# Mutating a nanobody against the flagellar protein FliJ

The target was FliJ from Planctomycetota, a component of the flagellar export machinery. The site was helical, with one stretch running from Lys35 to Leu50 and another from Gln70 to Gln88, and it mixed nonpolar side chains with charged and polar ones.

Target sequence: MSVLSPWLATLQHVREYRRDAALRSLAQSIQAATKIRDTADEVATTLSGLGKAQKASDHVRRLDTERLRQVCLERDRLQSILTDLRRQLIAAEKLVRQTQETAAAKHVEAEVLRRLQDRLDSTIRQAQRRQEEQTPAETFASLCNGRHPG

Starting nanobody (VHH): QVQLQESGGGLVQAGGSLRLSCAASGHTFRIKAVGWFRQAPGKEREFVGAINTKDGSTSYADSVKDRFTISRDNAKNTVYLEMNNLKPEDTAVYYCAARNFNPVDVSNQGYYVYWGQGTQVTVSS

Predicted starting complex, target first:
Amino acid sequence: MSVLSPWLATLQHVREYRRDAALRSLAQSIQAATKIRDTADEVATTLSGLGKAQKASDHVRRLDTERLRQVCLERDRLQSILTDLRRQLIAAEKLVRQTQETAAAKHVEAEVLRRLQDRLDSTIRQAQRRQEEQTPAETFASLCNGRHPG
Amino acid sequence: QVQLQESGGGLVQAGGSLRLSCAASGHTFRIKAVGWFRQAPGKEREFVGAINTKDGSTSYADSVKDRFTISRDNAKNTVYLEMNNLKPEDTAVYYCAARNFNPVDVSNQGYYVYWGQGTQVTVSS
């Protein structure tokens, strides 16, 4: 075990922690964007339904000006809300792209370190095998000879 | 197409309790959230709390958290605001409001489509 192995294990844990934190931020940003998108779609569907009801009402009933006023007020409020939600969605989707880029970068950082760790471990094992090959004759002679130096 | 009517307001002494009701009529199946707002004299209307009508989840303004509770009775199409430990600063006209979409930013009064006419709550010291 090399003097670098505990240090590299610590650094690997830090990079994995940062990668995992970036993945959580990405998940949160996707969840936020999805909520806004679903809400905007719901409002847009409600607006479409009001438009169809208004056209049918115009052809069948022409005298209820108070109902028409309330429908127009509802439509105007929903349109204003939809416009605001679509603006918020643009900002939320930008954040998803930013958190995607951060998560990808943190994944690469952890992967590069893992590969370096593997290369160092392989080098250490090679050095250990060469050291063991240099000592087999001494070990064998010790077992067979049982001699007392001296 | 959705009408809201508040009731239950009145005069109460500090430390007392009141329960407000918000009765909905018309196309009530479209309501996805109900919010309570209040407006004290000379102040802007502020958020009190809201309830998601599907799963019953609630949220509250920090100033009323732990004192106010919102509940619902879907069979009666009614949402309640239980106000406990009332203080003089709770004096206001209380409005219920409803919207037909969920759940983004329930505290934003601009996202509520239907409004009641309000009920007065007065808390004397």

All structures and outcomes here came from computation, not from experiment. Residues are numbered sequentially along each chain, without an antibody scheme.

The starting nanobody engaged mainly through CDR3. Its Phe101 lay against the target's Thr39, Glu42, Val43, Leu78 and Ile81, and its Tyr111 against Ile81, Asp84 and Leu85. In CDR1, Lys32 formed a salt bridge with the target's Glu42.

Each variant was built on the best design so far, called the template. Mutations are all in the nanobody, in CDR3 unless noted. Target residues mentioned below lie between positions 35 and 88.

## Gly110 to Trp

Against the template, Gly110 to Trp was predicted to lose on affinity. The glycine had only grazed the target's Ile81, and the variant had no reliable docked position. An indole may have been too bulky there, or the loop may have needed glycine's flexibility.

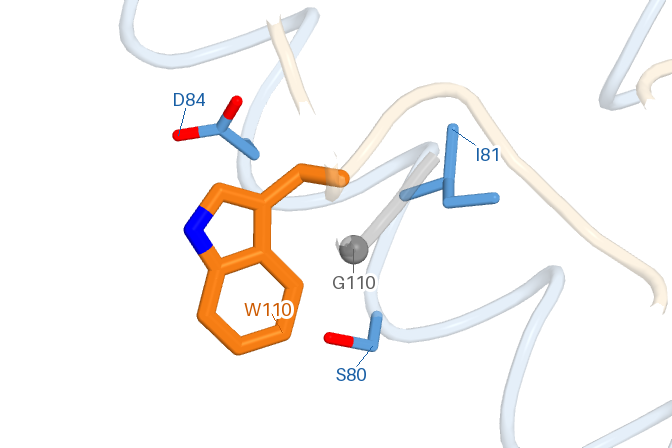
Gly110 to Trp near Ser80, Ile81 and Asp84, with the old side chain gray, the new one orange and target residues blue. These views use one predicted model apiece and draw its polar contacts as dashes; the text follows the consensus of the predictions, so the two can differ.

## Phe101 to His

Phe101 to His was modelled as a probably weaker binder. Phenylalanine had spanned both helical stretches, whereas the histidine variant could not be placed with confidence. A smaller, polar ring presumably suited the target's Val43, Leu78 and Ile81 less well.

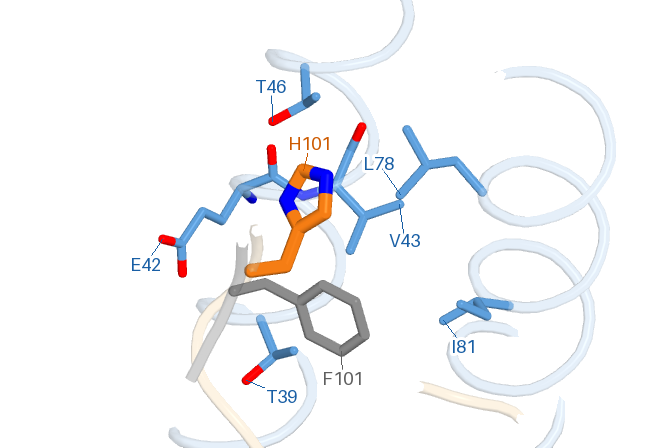
Phe101 to His, overlaid on the template's pose, with Thr39, Glu42, Val43, Leu78 and Ile81.

## Pro103 to Gly

With Pro103 to Gly, predicted affinity rose sharply. Either residue merely brushed the target's Thr39, but new hydrogen bonds appeared elsewhere: backbone bonds from the nanobody's Val104 to Thr39 and Tyr112 to Arg77, and a bond from its Asp105 to Gln88. Removing proline's constraint probably let the loop settle against the helices. This variant became the template.

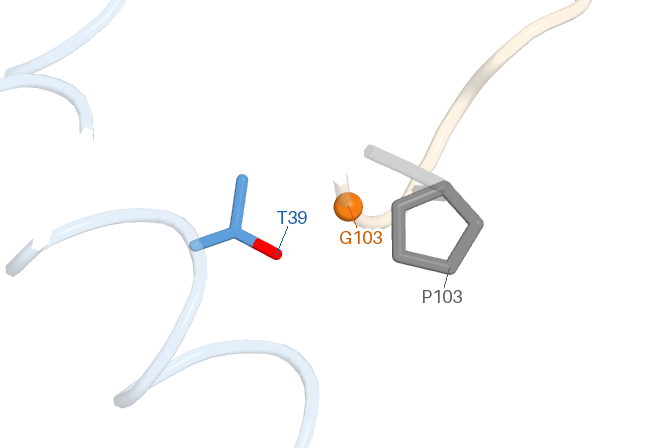
Pro103 to Gly beside the target's Thr39.

## Lys54 to Arg, Asn102 to Ser, Gly103 to Pro and Val104 to Ile

The computed binding call for these mutations together was a loss. The nanobody's position 54, in CDR2, made no lasting contact either way. Ser102 added a hydrogen bond to the target's Glu42, but Ile104 lacked valine's backbone bond to Thr39, and Asp105 let go of Gln88. The restored proline was a plausible cause, though it was not isolated here.

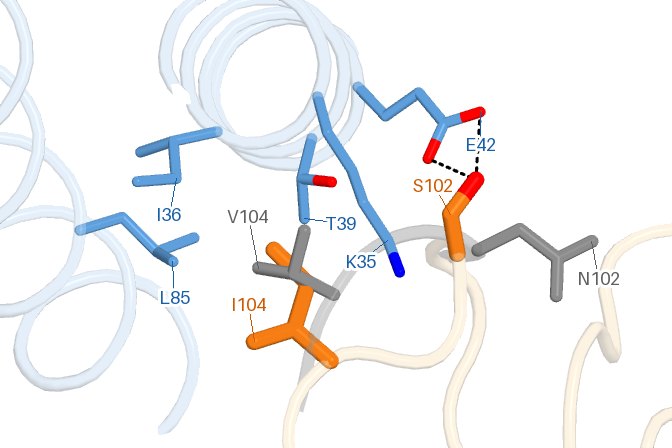
Val104 to Ile and Asn102 to Ser with Lys35, Ile36, Thr39, Glu42 and Leu85.

## Asn100 to Trp, Tyr111 to Gln, Tyr112 to Asp and Tyr114 to Asn

Our calculations indicated that this combination strongly disfavored complex formation. No dependable binding mode remained. In the template, Asn100 and Tyr114 had hydrogen-bonded to the target's Glu74, Tyr111 to Asp84 and Gln88, and Tyr112 to Arg77. With so much disturbed, no single mutation could be blamed.

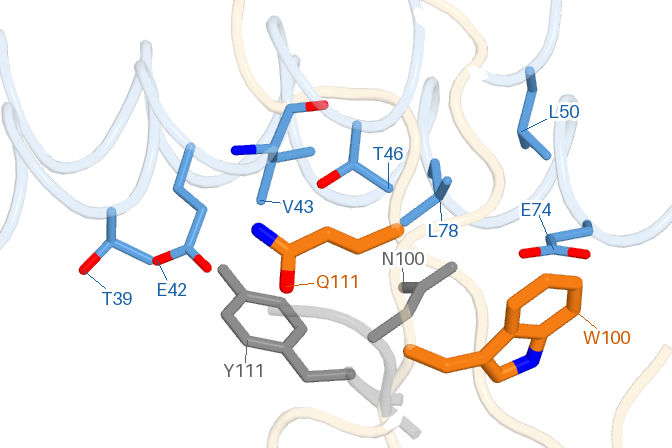
Tyr111 to Gln and Asn100 to Trp, overlaid on the template's pose, with Val43, Thr46, Leu50, Glu74 and Leu78.

## Tyr112 to Gln

Tyr112 to Gln lost heavily to the template on predicted affinity, and its placement became uncertain. Tyrosine's only contact had been a backbone hydrogen bond to the target's Arg77, which glutamine could also make. The ring may instead have supported the loop's shape.

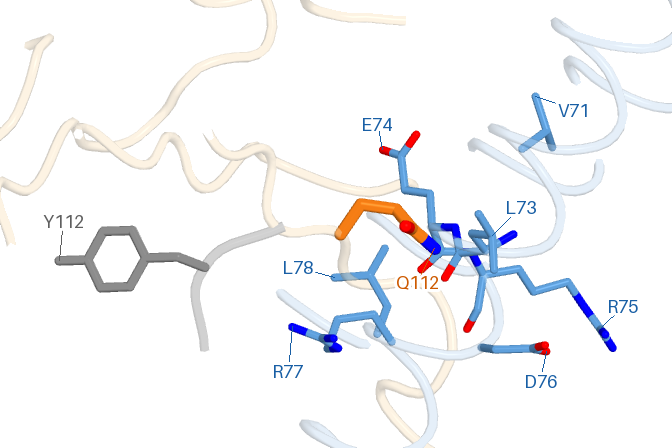
Tyr112 to Gln, overlaid on the template's pose, with Leu73, Glu74, Arg77 and Leu78.

## Gly103 to Ala

Gly103 to Ala was expected to be a much poorer binder. Glycine had scarcely met the target's Thr39, yet one added methyl group left no convincing complex. This suggested that the loop used a backbone conformation favorable only for glycine.

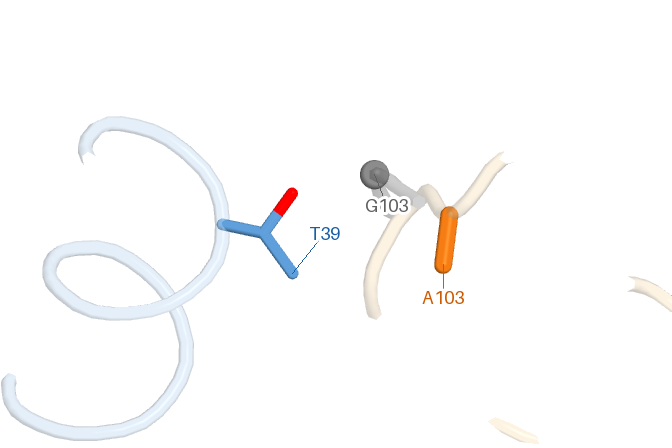
Gly103 to Ala beside the target's Thr39.

## Tyr112 to Ile

For Tyr112 to Ile, modelled affinity fell. The backbone bond to the target's Arg77 survived, but the nanobody's Val113 shifted its packing from Glu74 to Arg77, and Asp105 lost its bond to Gln88. Again, tyrosine seemed to act indirectly, by positioning the loop.

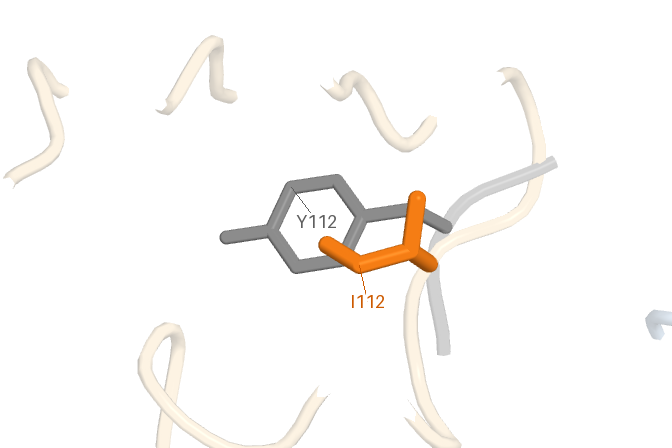
Tyr112 to Ile, with no target residue close enough to be drawn.

## Asn102 to Ser

The predicted binding call for Asn102 to Ser was essentially no change. Serine kept the backbone hydrogen bond to the target's Glu42 and added another bond to that residue. An exposed hydrogen bond often gains little, because it replaces bonds to water. The template kept asparagine.

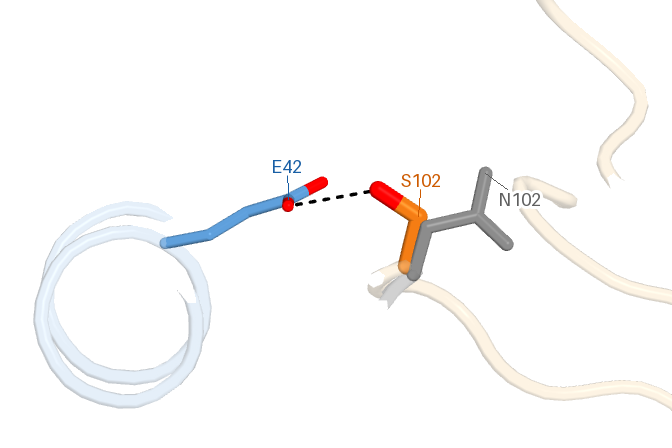
Asn102 to Ser beside the target's Glu42.

## Gly103 to Ala, Tyr111 to Trp, Tyr112 to Arg and Tyr114 to Phe

Our calculations indicated that this set weighed heavily against complex formation. The variant had no trustworthy pose, and the tyrosines that had bonded to the target's Glu74, Arg77, Asp84 and Gln88 were gone. Ala103 had been very damaging alone, so little could be learned about the others.

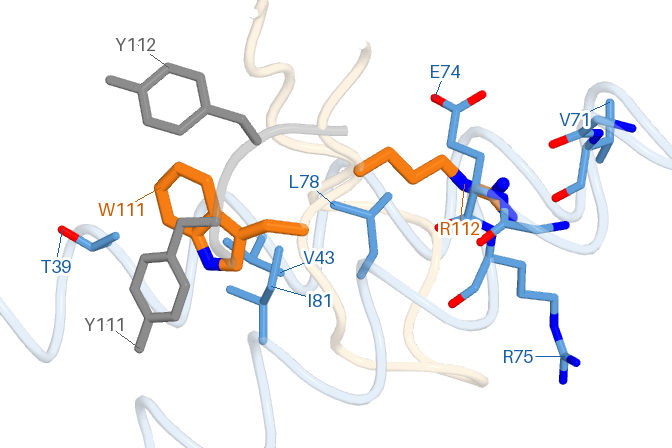
Tyr111 to Trp and Tyr112 to Arg, overlaid on the template's pose, with Leu73, Glu74, Leu78 and Ile81.

## Asn102 to Asp, Asp105 to Glu, Tyr111 to Lys and Tyr114 to Trp

This variant fell far behind the template on computed affinity. It could not be docked reliably. Asp102 put a negative charge where asparagine had bonded to the target's acidic Glu42, and Lys111 removed the ring lying on Ile81 and Leu85. Either could have hurt, as could the other mutations.

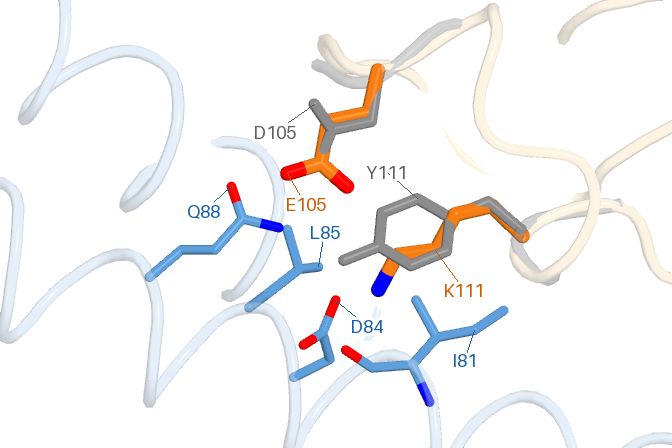
Tyr111 to Lys and Asp105 to Glu, overlaid on the template's pose, with Ile81, Asp84, Leu85 and Gln88.

## Asn100 to Pro

Asn100 to Pro was predicted to be a better binder. Proline gave up the hydrogen bond to the target's Glu74, kept the packing on Thr46 and Leu78, and gained a backbone bond to Thr46. Meanwhile, the backbone bond to Arg77 passed from the nanobody's Tyr112 to Val113. A rigid, nonpolar ring probably suited Leu78 and steadied this part of the loop. The mutation was carried forward.

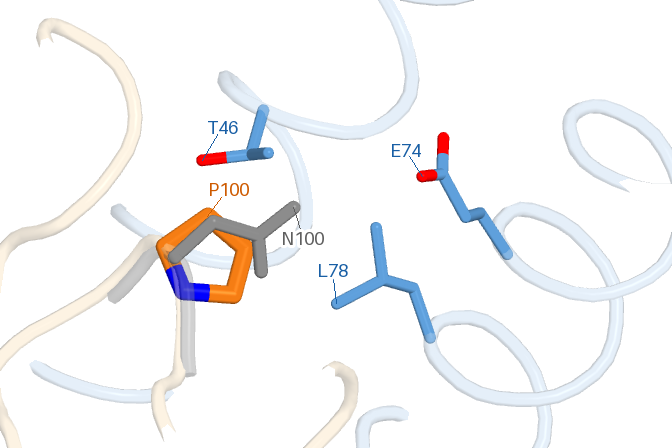
Asn100 to Pro with Thr46, Glu74 and Leu78.

## Phe101 to Tyr, Asp105 to Glu, Tyr111 to His and Tyr114 to Phe

With these mutations, predicted affinity stayed about level. Tyr101 reproduced phenylalanine's contacts, and Phe114 still lay against the target's Glu74. His111 held on to Ile81, Leu85 and Asp84 but not Gln88, while Glu105 bonded to Gln88 at the price of approaching the like-charged Asp84. These replacements seemed tolerable, although gains and losses may have cancelled. The template was unchanged.

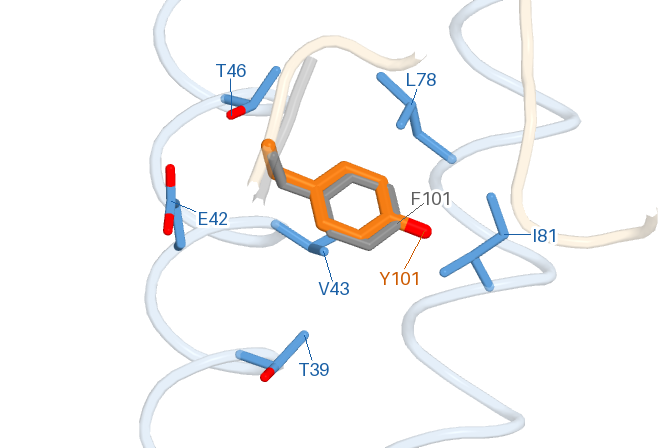
Phe101 to Tyr with Thr39, Glu42, Val43, Leu78 and Ile81.

## Gly103 to Tyr

The modelled binding call for Gly103 to Tyr was a large loss. Tyrosine only skimmed the target's Lys35. The nanobody's Lys32 gained a salt bridge to Glu42, but Pro100 and Asn102 lost their backbone bonds to Thr46 and Glu42, and Phe101 came off Leu78. As with proline and alanine, the loop apparently fitted worse without glycine.

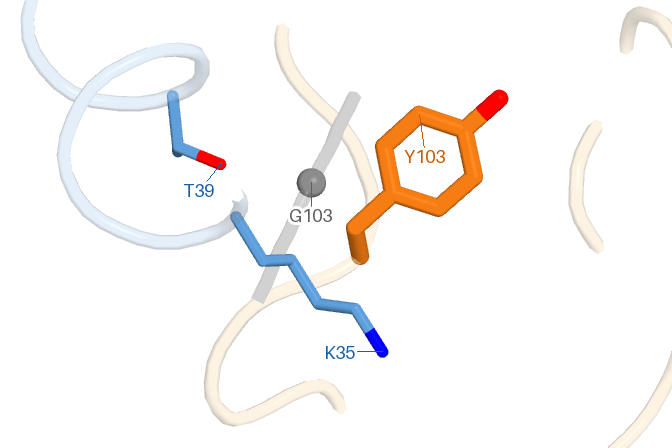
Gly103 to Tyr near Lys35 and Thr39.

## Asn102 to Ser, Val104 to Ile, Asp105 to Gly and Val113 to Leu

Our calculations indicated that this group favored complex formation. Ile104 kept valine's contacts and also reached the target's Leu85. Leu113 packed along Glu74, Arg77 and Leu78, while the backbone bond to Arg77 returned to Tyr112. Ser102 again added a bond to Glu42, and Gly105 gave up the one to Gln88. Fuller nonpolar packing was a plausible explanation, but no mutation could be credited alone. This became the template.

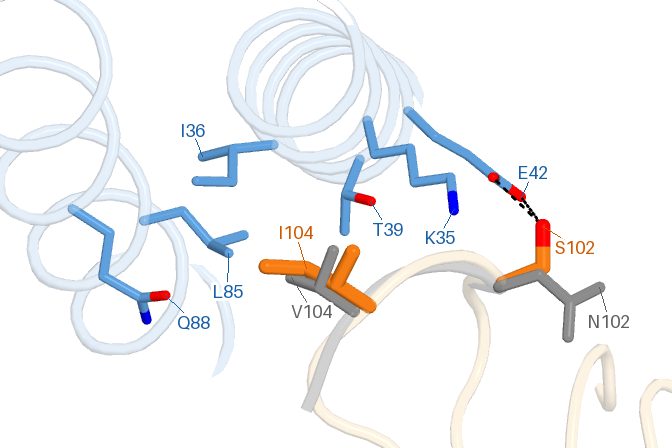
Val104 to Ile and Asn102 to Ser with Lys35, Ile36, Thr39, Glu42 and Leu85.

## Phe101 to Leu

Phe101 to Leu trailed the template on predicted affinity. Of phenylalanine's partners on the target, leucine kept only Val43, and the neighboring Pro100 lost its hold on Thr46. Hydrophobicity alone seemed insufficient without a ring broad enough to span the site.

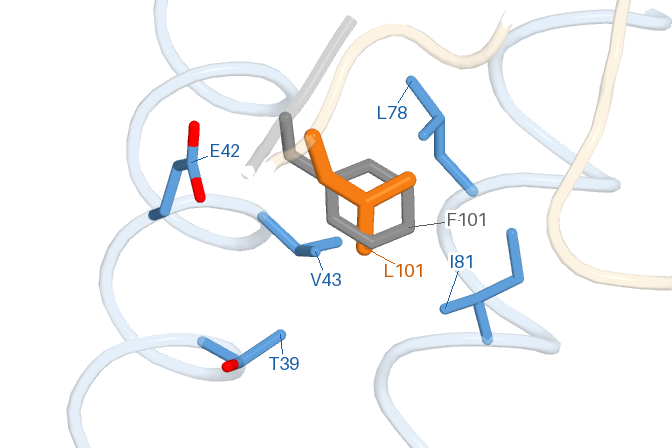
Phe101 to Leu with Thr39, Glu42, Val43, Leu78 and Ile81.

## Phe101 to Asn

Phe101 to Asn was expected to bind far more weakly. The extensive packing gave way to an ill-defined complex. A short, polar amide probably offered neither the reach nor the nonpolar surface that this patch required.

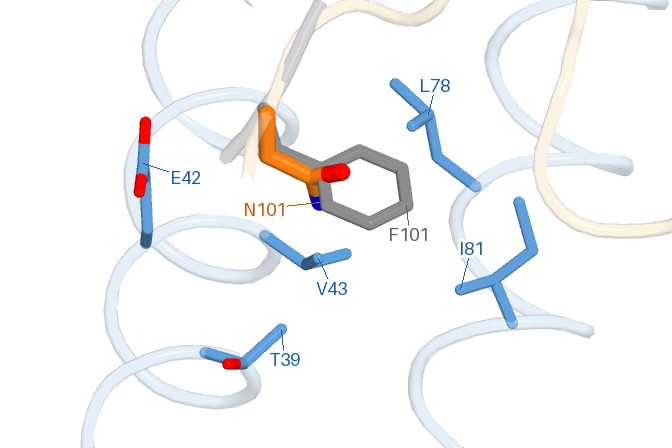
Phe101 to Asn, overlaid on the template's pose, with Thr39, Glu42, Val43, Leu78 and Ile81.

## The final design

The best design carried Asn100 to Pro, Asn102 to Ser, Pro103 to Gly, Val104 to Ile, Asp105 to Gly and Val113 to Leu. It was predicted to bind far better than the start, with a confidently modelled interface that included a salt bridge from Arg30 in CDR1 to the target's Glu74.

Final sequence: QVQLQESGGGLVQAGGSLRLSCAASGHTFRIKAVGWFRQAPGKEREFVGAINTKDGSTSYADSVKDRFTISRDNAKNTVYLEMNNLKPEDTAVYYCAARPFSGIGVSNQGYYLYWGQGTQVTVSS

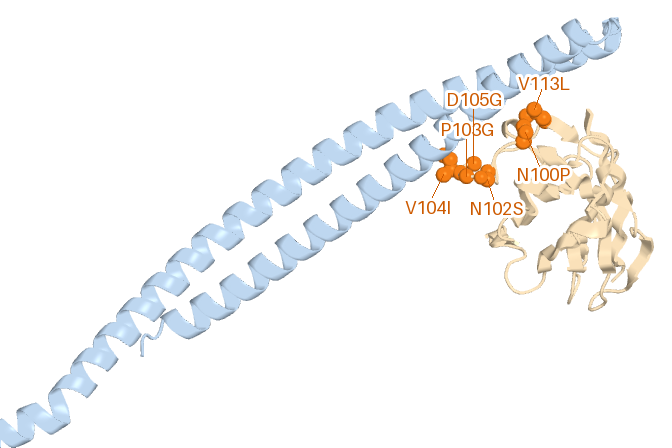
The final complex, with the target pale blue, the nanobody pale orange and side chains that differ from the start as orange spheres.

## What this target wants from a binder

The predictions favored a large, mostly nonpolar aromatic ring at nanobody position 101, covering the target's Val43, Leu78 and Ile81. Phenylalanine served, and tyrosine appeared tolerable in combination. Around it, the best design placed Ile104 against Ile36 and Leu85, Leu113 against Leu78, and Tyr111 across Ile81 and Leu85 with bonds to Asp84 and Gln88. At the polar edge, Ser102 bonded to Glu42 and Tyr114 to Glu74.

Loop shape seemed equally important: the predictions favored proline at 100, glycine at 103 and tyrosine at 112. They argued against smaller side chains at 101, any tested replacement of Gly103 or Tyr112, and tryptophan at 110.